The binder covers a patch of an N-acetyltransferase from Enterobacterales where strands, loops and the end of a helix meet. Acidic side chains are plentiful on this surface, mixed with polar groups, a little exposed hydrocarbon and some lysines.

Target sequence: MDIVNTSLQHLLVQLQKQMDDENRSNSPEGIGIMDLGSNVDCWHCVALEDGVPLGAATVQLGNELYKLYVAPQHRGRHVAEKLVSHVMDFLKEEGETEISIEMTKNSLPFWGRVVEKHSLEYEPIYGQLKMLIKLK

The starting design is a helical minibinder of 79 residues, which faces the target with its first and third helices.

Starting sequence: SKFFKKAGRFIPQVIEYSIKHGSIKALEELPETLPILKEAIEVMKQGDSPENKKKTEELQLIILRRLRAILRPFVDMDN

Here is the predicted structure of the unmutated complex.
């Protein structure tokens, strides 16, 4: 499994199709996100295996992990955790001292595990499903 | 430096998105960051002592946090 920062839209299109199917299957509530896009400048990283996109993350505003998706057939393989570790490592290399995390109600247990497993220092953003994690 | 690259990307985005969405608030907030940027530049000119390096890092974080906060409202706007 390789994790790459990419501008290649065809990899994102494959994940979008899986996301559309999953949102349709969970209508009307959906899965919490409709796409991997942003209204502001953003970039993506994609987890790949044999040319197949397993999941992706969207980073916006330079240090905000805005969206995180793993296709259903690839869950339970630590893909989301590896994407998060990749983003954190990249942001450290870029000189960031903190990462902002956008969460959903469905992702709270995941983020709780990530924070605990890595002993991350975090600060919740009052009144929102967001937190700041310190990058040492 | 990585700080100047980041700030150099954010400032034009404040202008671009303000024009696109007709928002005046972000344009009013942007000038409040300039004195802090000026202070950071002046500290950097005084040399690389541990005190100056620490102060520079603190100011850079403040500046980036302010620019991101100015840009935050545009995340939720429809294009």
């Amino acid at each position: 499994m390789d994790i790459v920062n990419t501008s290649l839209q065809h990899l994102l299109v494959q994940l979008q199709k899986q996301m559309d199917d999953e949102n349709r299957s969970n209508s009307p509530e959906g899965i919490g996100i409709m796409d991997l896009g942003s209204n502001v400048d953003c970039w993506h990283c994609v987890a790949l295996e044999d040319g197949v996109p397993l999941g992706a993350a969207t980073v916006q505003l330079g240090n905000e992990l805005y969206k995180l998706y793993v296709a259903p057939q690839h869950r339970g393989r630590h893909v989301a955790e590896k994407l998060v570790s990749h983003v954190m490592d990249f942001l450290k290399e870029e000189g960031e001292t903190e990462i902002s995390i956008e969460m959903t109600k469905n992702s709270l247990p995941f983020w709780g595990r990530v924070v605990e497993k890595h002993s991350l220092e975090y600060e919740p953003i009052y009144g929102q499903l967001k937190m700041l994690i310190k990058l040492k | 430096s990585k700080f100047f690259k980041k700030a150099g990307r954010f400032i034009p985005q404040v202008i671009e998105y303000s024009i696109k969405h007709g928002s005046i608030k972000a344009l009013e907030e942007l000038p409040e960051t300039l004195p802090i940027l000026k202070e950071a530049i002046e500290v950097m000119k005084q040399g690389d002592s541990p005190e100056n390096k620490k102060k520079t890092e603190e100011l850079q974080l403040i500046i980036l946090r302010r620019l991101r906060a100015i840009l935050r409202p545009f995340v939720d706007m429809d294009n």

All structures and effects on binding described here are computed, not measured. Each step makes one substitution in the binder and compares the variant with the baseline, meaning the best design so far.

Step 1 changes Arg72 to Gln. In the third helix, this arginine forms a salt bridge with target Glu64 and lies near the like charge of target Lys130. Does glutamine bring about stronger binding than that of the baseline?

Prediction: No, binding weakens greatly, and the baseline stands. The variant cannot be placed reliably on the target, so its contacts are unknown. Losing the salt bridge probably costs more than any relief from the nearby lysine returns.

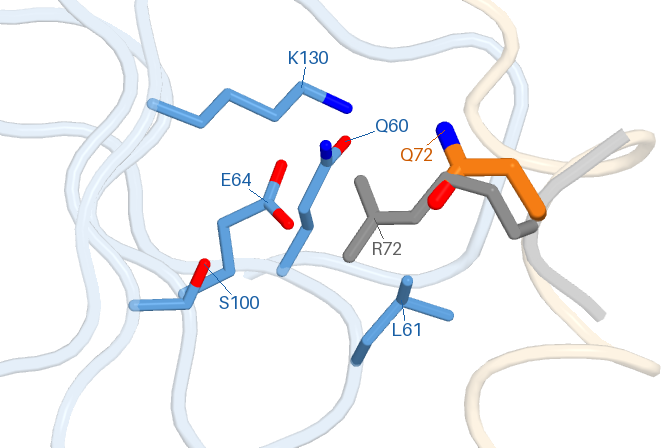
Arg72 to Gln is overlaid on the baseline pose, with the old side chain gray, the new one orange and target residues, including Glu64 and Lys130, blue. Only one of the repeated predictions is pictured each time, with dashes for its possible hydrogen bonds; the text goes by what most predictions agree on, which may be fewer bonds.

Step 2 changes Arg65 to Glu. Also in the third helix, Arg65 pairs with target Glu98 and sits close to target Lys134. Does reversing the charge do anything to binding at all?

Prediction: Yes, it weakens it sharply, and the substitution is dropped. No dependable structure of the complex emerges. Glutamate could in principle attract Lys134, but it replaces the bridge to Glu98 with a likely repulsion, and that bridge seems to matter more.

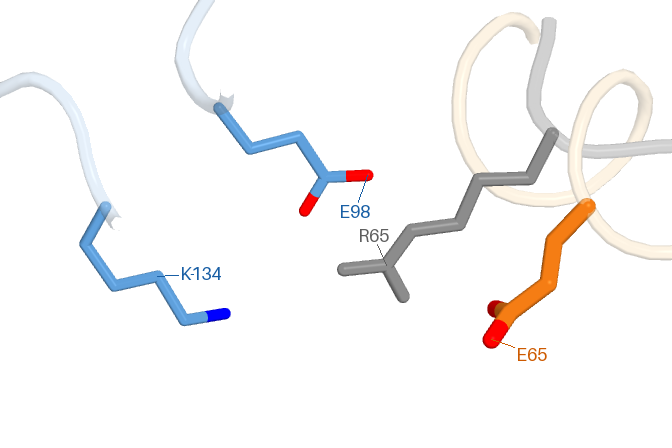
Arg65 to Glu is overlaid on the baseline pose beside target Glu98 and Lys134.

Step 3 changes Val75 to Leu. Near the end of the third helix, the valine rests against target Val40, Gln60 and Leu61, while its backbone hydrogen-bonds to target Asn39. How would you characterise the impact on the bound state?

Prediction: The bound state is strongly destabilised, so valine stays. The variant's position on the target is uncertain. Both residues are hydrophobic, which suggests a problem of shape: leucine reaches farther and may not fit the space.

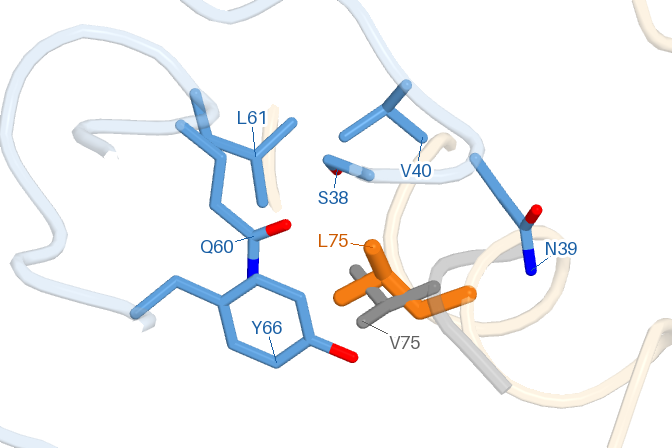
Val75 to Leu is shown among target residues including Asn39, Val40, Gln60 and Leu61.

Step 4 changes Gln13 to Met. This glutamine in the first helix lies against target Asp41 and hydrogen-bonds to it. Does methionine give stronger binding than the baseline has?

Prediction: No, binding is much weaker, and glutamine is retained. There is no trustworthy pose to inspect. Methionine is similar in size but cannot donate a side-chain hydrogen bond, so it probably makes a poor neighbour for a carboxylate.

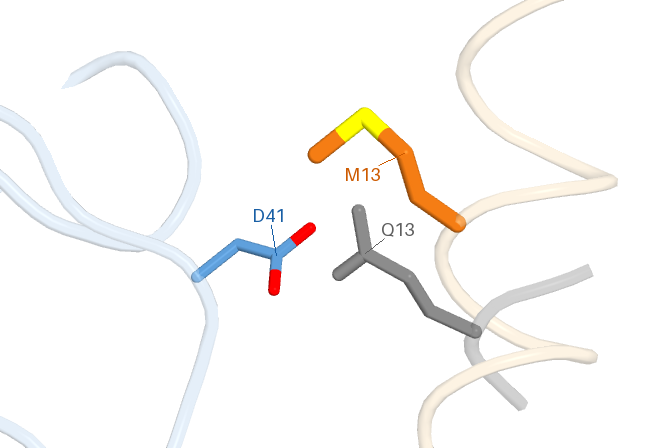
Gln13 to Met is overlaid on the baseline pose next to target Asp41.

Step 5 changes Gln13 to Tyr, placing an aromatic ring and a hydroxyl where the amide meets target Asp41. Does this affect binding at all?

Prediction: Yes, it weakens it greatly, leaving the baseline as it is. Again the complex is poorly defined. Tyrosine can donate a hydrogen bond, but its bulky ring may put the donor out of position. Together, the two variants suggest a preference for a modestly sized polar side chain.

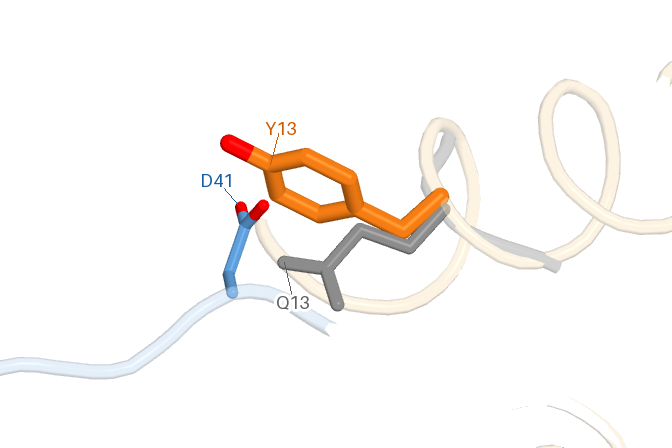
Gln13 to Tyr is overlaid on the baseline pose with target Asp41.

Step 6 changes Asp76 to Phe. The aspartate, at the end of the third helix, only grazes target Asn39. What is the impact on the bound state?

Prediction: Its stability is essentially unaltered, and the substitution is not carried forward. Phenylalanine also just brushes Asn39. Elsewhere, binder Arg9 gains a salt bridge to target Asp41, and binder Arg72 gains one to target Glu102 along with packing against target Leu61. Extra contacts in a model evidently need not add up to a better design.

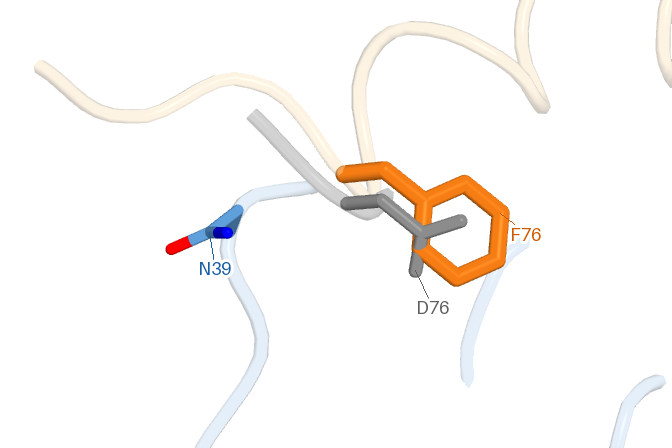
Asp76 to Phe is shown beside target Asn39.

Step 7 changes Arg65 to Val, putting a short, uncharged side chain in place of the one that bridges to target Glu98 near target Lys134. Does the variant bind more strongly than the baseline?

Prediction: No, it binds far more weakly and is set aside. Its placement is too doubtful to assign contacts. Because valine adds no negative charge, repulsion alone is unlikely to explain step 2. The shared feature is the missing bridge to Glu98.

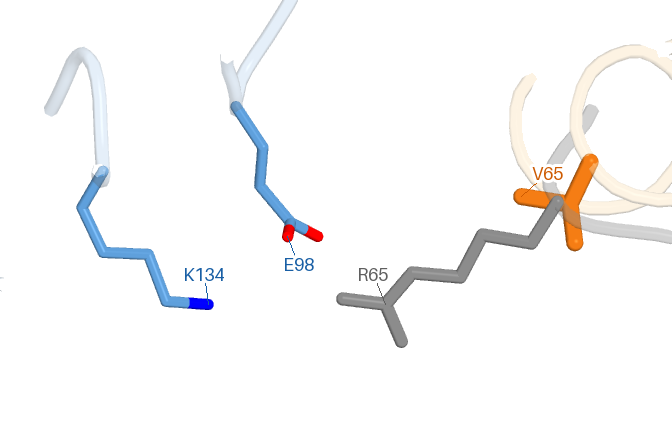
Arg65 to Val is shown with target Glu98 and Lys134.

Step 8 changes Phe10 to Leu. From the first helix, the phenylalanine ring leans on target Leu61. Does the exchange do anything to binding?

Prediction: Yes, it strengthens it greatly, and this variant becomes the baseline. Leu10 keeps the contact with target Leu61. Binder Lys6 gains a hydrogen bond to the backbone of target Gly95, and binder Gln13 shifts its bond from the side chain of target Asp41 to the backbone. Binder Glu16 also comes near the like charge of Asp41. The smaller side chain may let the first helix settle more comfortably.

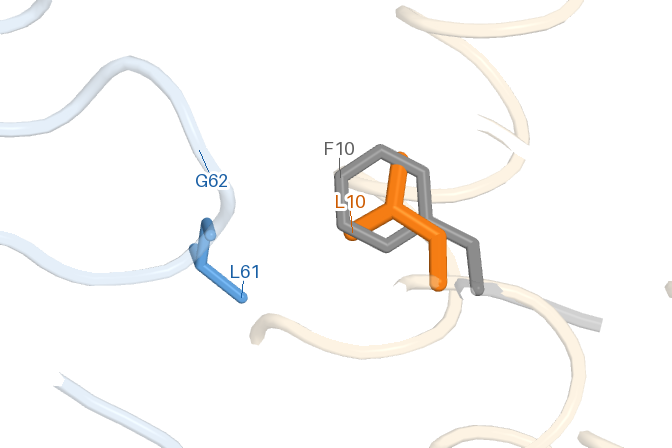
Phe10 to Leu is shown against target Leu61 and Gly62.

Step 9 changes Lys53 to Gln. This lysine belongs to the third helix and has no lasting contact with the target. How does the bound state respond?

Prediction: It is about as stable as before, and the baseline keeps its lysine. Glutamine makes no persistent contact either, so the position probably lies outside the working interface.

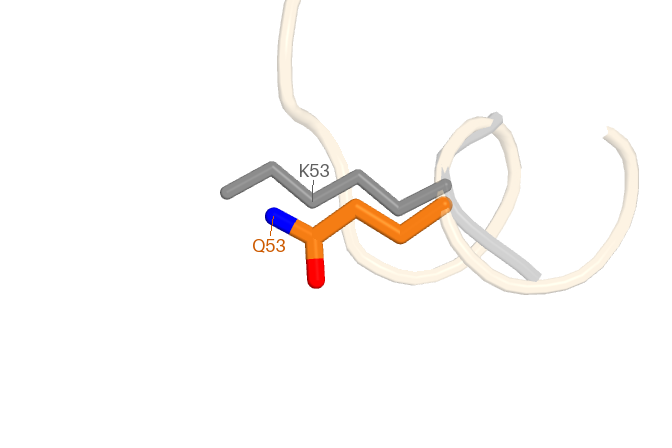
Lys53 to Gln is shown with no target residue near enough to draw.

Step 10 changes Val75 to Leu, now with Leu10 in place. In this baseline the valine touches target Val40, Gln60 and Tyr66 and keeps its backbone bond to target Asn39. Does leucine bring stronger binding in this setting?

Prediction: No, binding weakens severely, and valine stays. Once more no reliable pose is found. The same result in two backgrounds supports the idea of a snug site suited to a short, branched side chain.

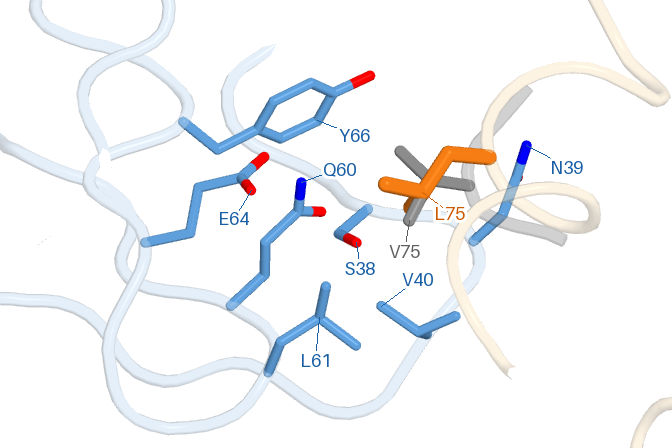
Val75 to Leu is shown among target residues including Asn39, Val40, Gln60 and Tyr66.

Step 11 changes Lys6 to Arg. This first-helix lysine hydrogen-bonds to the backbone of target Glu94 and Gly95, and lies along target Glu96, forming a salt bridge with it. Does trading one positive residue for another affect binding at all?

Prediction: Yes, it strengthens it, and Arg6 joins Leu10 in the baseline. Arginine keeps the Gly95 bond and the Glu96 contacts, gives up the Glu94 bond and now also packs against Gly95. Elsewhere, binder Arg68 regains a hydrogen bond to target Asn63, and binder Val75 touches target Leu61 again. The broad, flat guanidinium group may cover this target loop better than an amine does.

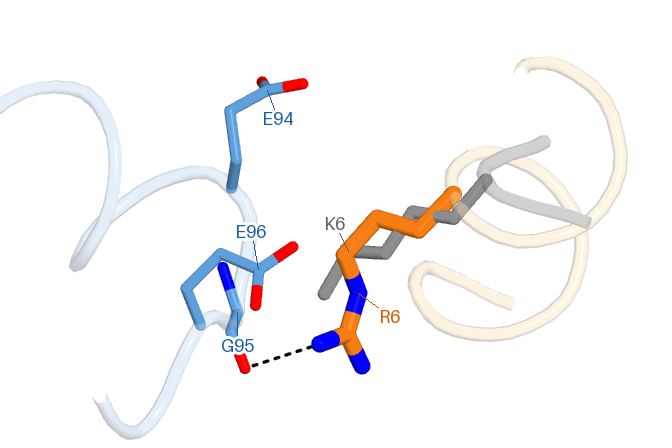
Lys6 to Arg is shown with target Glu94, Gly95 and Glu96.

Step 12 changes Asp78 to Pro. The aspartate sits in the binder's terminal loop, with no consistent partner on the target. How would you describe the effect on the bound state?

Prediction: Its stability is practically unchanged, and proline is not adopted. The new residue likewise finds no steady partner, which may explain why its rigidity matters little. Binder Arg6 picks up a hydrogen bond to the backbone of target Glu94, without evident benefit.

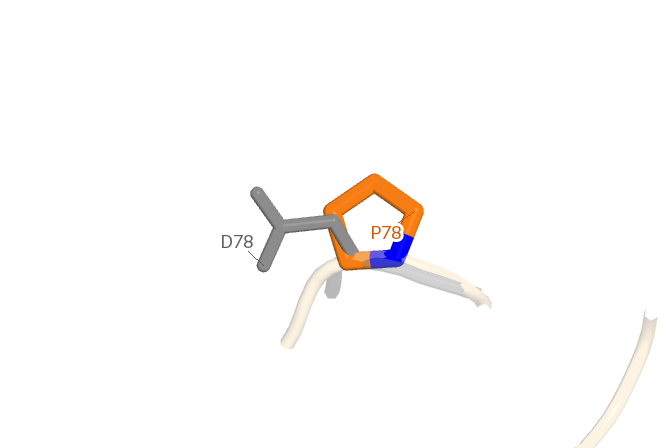
Asp78 to Pro is shown with no target residue within drawing distance.

Step 13 changes Lys53 to Gln, this time in the baseline carrying both Arg6 and Leu10. The lysine still has no regular contact with the target. Does stronger binding result?

Prediction: No; binding roughly matches the baseline, which is kept. Gln53 does not engage the target, again suggesting that this charge contributes little to the interface.

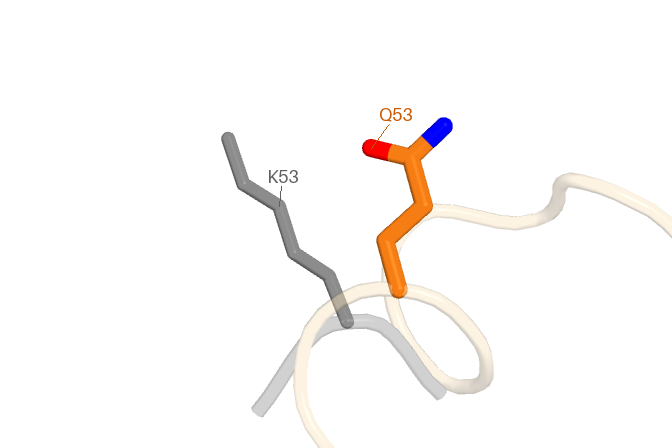
Lys53 to Gln appears alone, as no target residue is close enough to include.

Step 14 changes Arg68 to Glu. From the third helix, the arginine hydrogen-bonds to the backbone of target Leu61, both packs against and bonds to target Asn63, and forms a salt bridge with target Glu96. Does the substitution do anything to binding?

Prediction: Yes, it weakens it drastically, so arginine remains. The variant has no well-defined bound arrangement. Glutamate cannot donate the same hydrogen bonds and would probably be repelled by Glu96, though this step cannot separate the two effects.

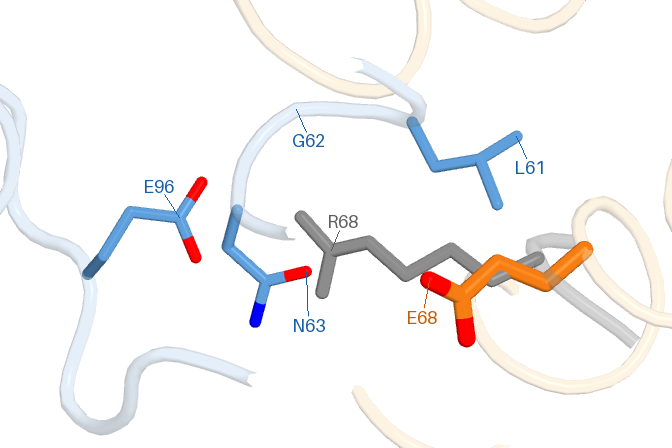
Arg68 to Glu is shown with target Leu61, Gly62, Asn63 and Glu96.

Step 15 changes Arg65 to Val in the current baseline, where the arginine still pairs with target Glu98 close to target Lys134. How would you characterise the impact on the bound state?

Prediction: The bound state is heavily destabilised, and the substitution is discarded. Val65 makes no sustained contact with the target. Every variant at this position is consistent with a need for a long, positive side chain that reaches Glu98.

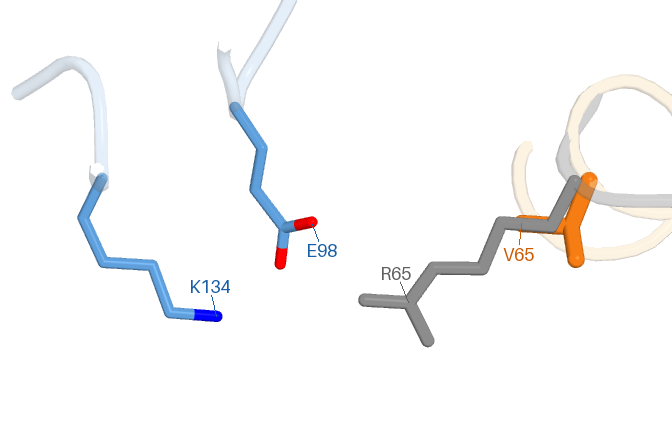
Arg65 to Val is drawn alongside target Glu98 and Lys134.

Step 16 changes Arg6 to Ile. The arginine lies against target Gly95 and Glu96, with a hydrogen bond to the backbone of the first and a salt bridge to the second. Does isoleucine bring about stronger binding than that of the baseline?

Prediction: No, binding weakens, and arginine is kept. Isoleucine still touches both residues but makes neither polar interaction. Binder Leu10 loses its contact with target Leu61, and binder Gln13 its bond to the backbone of target Asp41. Binder Lys2 and Tyr17 gain packing against target Gly95 and Asp41 respectively, and binder Asn79 bonds to the backbone of target Asn39, but these gains apparently do not compensate.

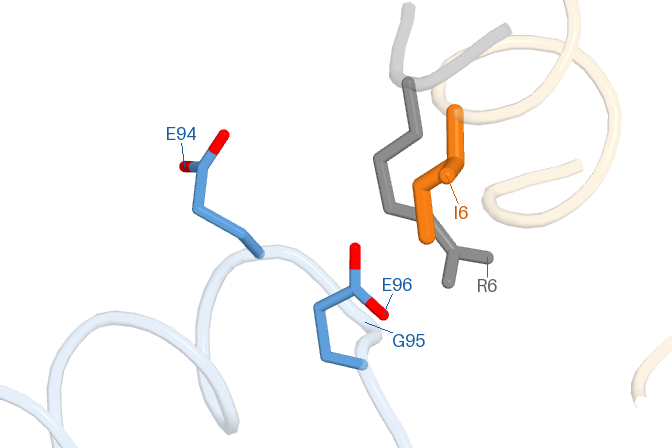
Arg6 to Ile is shown with target Glu94, Gly95 and Glu96.

The best design of the series carries Phe10 to Leu and Lys6 to Arg. It is predicted to bind far better than the start, and its interface is modelled with confidence.

Final sequence: SKFFKRAGRLIPQVIEYSIKHGSIKALEELPETLPILKEAIEVMKQGDSPENKKKTEELQLIILRRLRAILRPFVDMDN

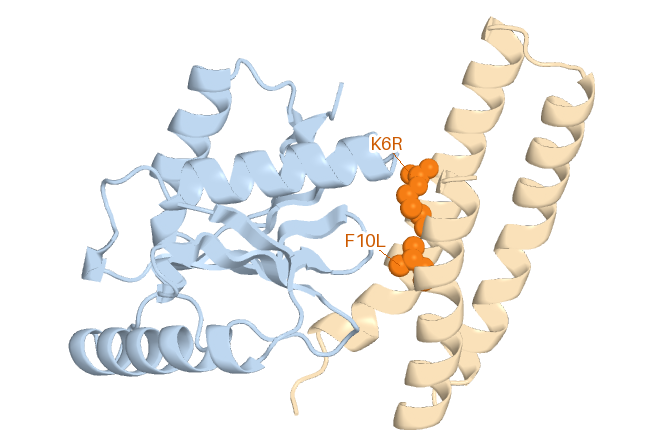
The whole final complex is shown with the target pale blue, the binder pale orange and the substituted side chains, Arg6 and Leu10, as orange spheres.

Against this target, the predictions favor long, positive side chains facing the acidic surface: binder Arg6 and Arg68 at target Glu96, Arg65 at target Glu98, and Arg72 at target Glu64. At position 6, arginine ranks above both lysine and isoleucine. Around target Leu61 and Val40, they favor closely fitted hydrophobic residues, with leucine at binder position 10 and valine at 75. Beside target Asp41, they favor a polar glutamine at 13. Binder Tyr17 and Leu71 also contact this region, although no step tests them.

The changes to avoid, on these predictions, are removing or reversing the interface arginines' charge, even near a target lysine, adding bulk at 10 or 75, and placing methionine or tyrosine at 13. The substitutions tried at binder positions 53, 76 and 78 make little computed difference.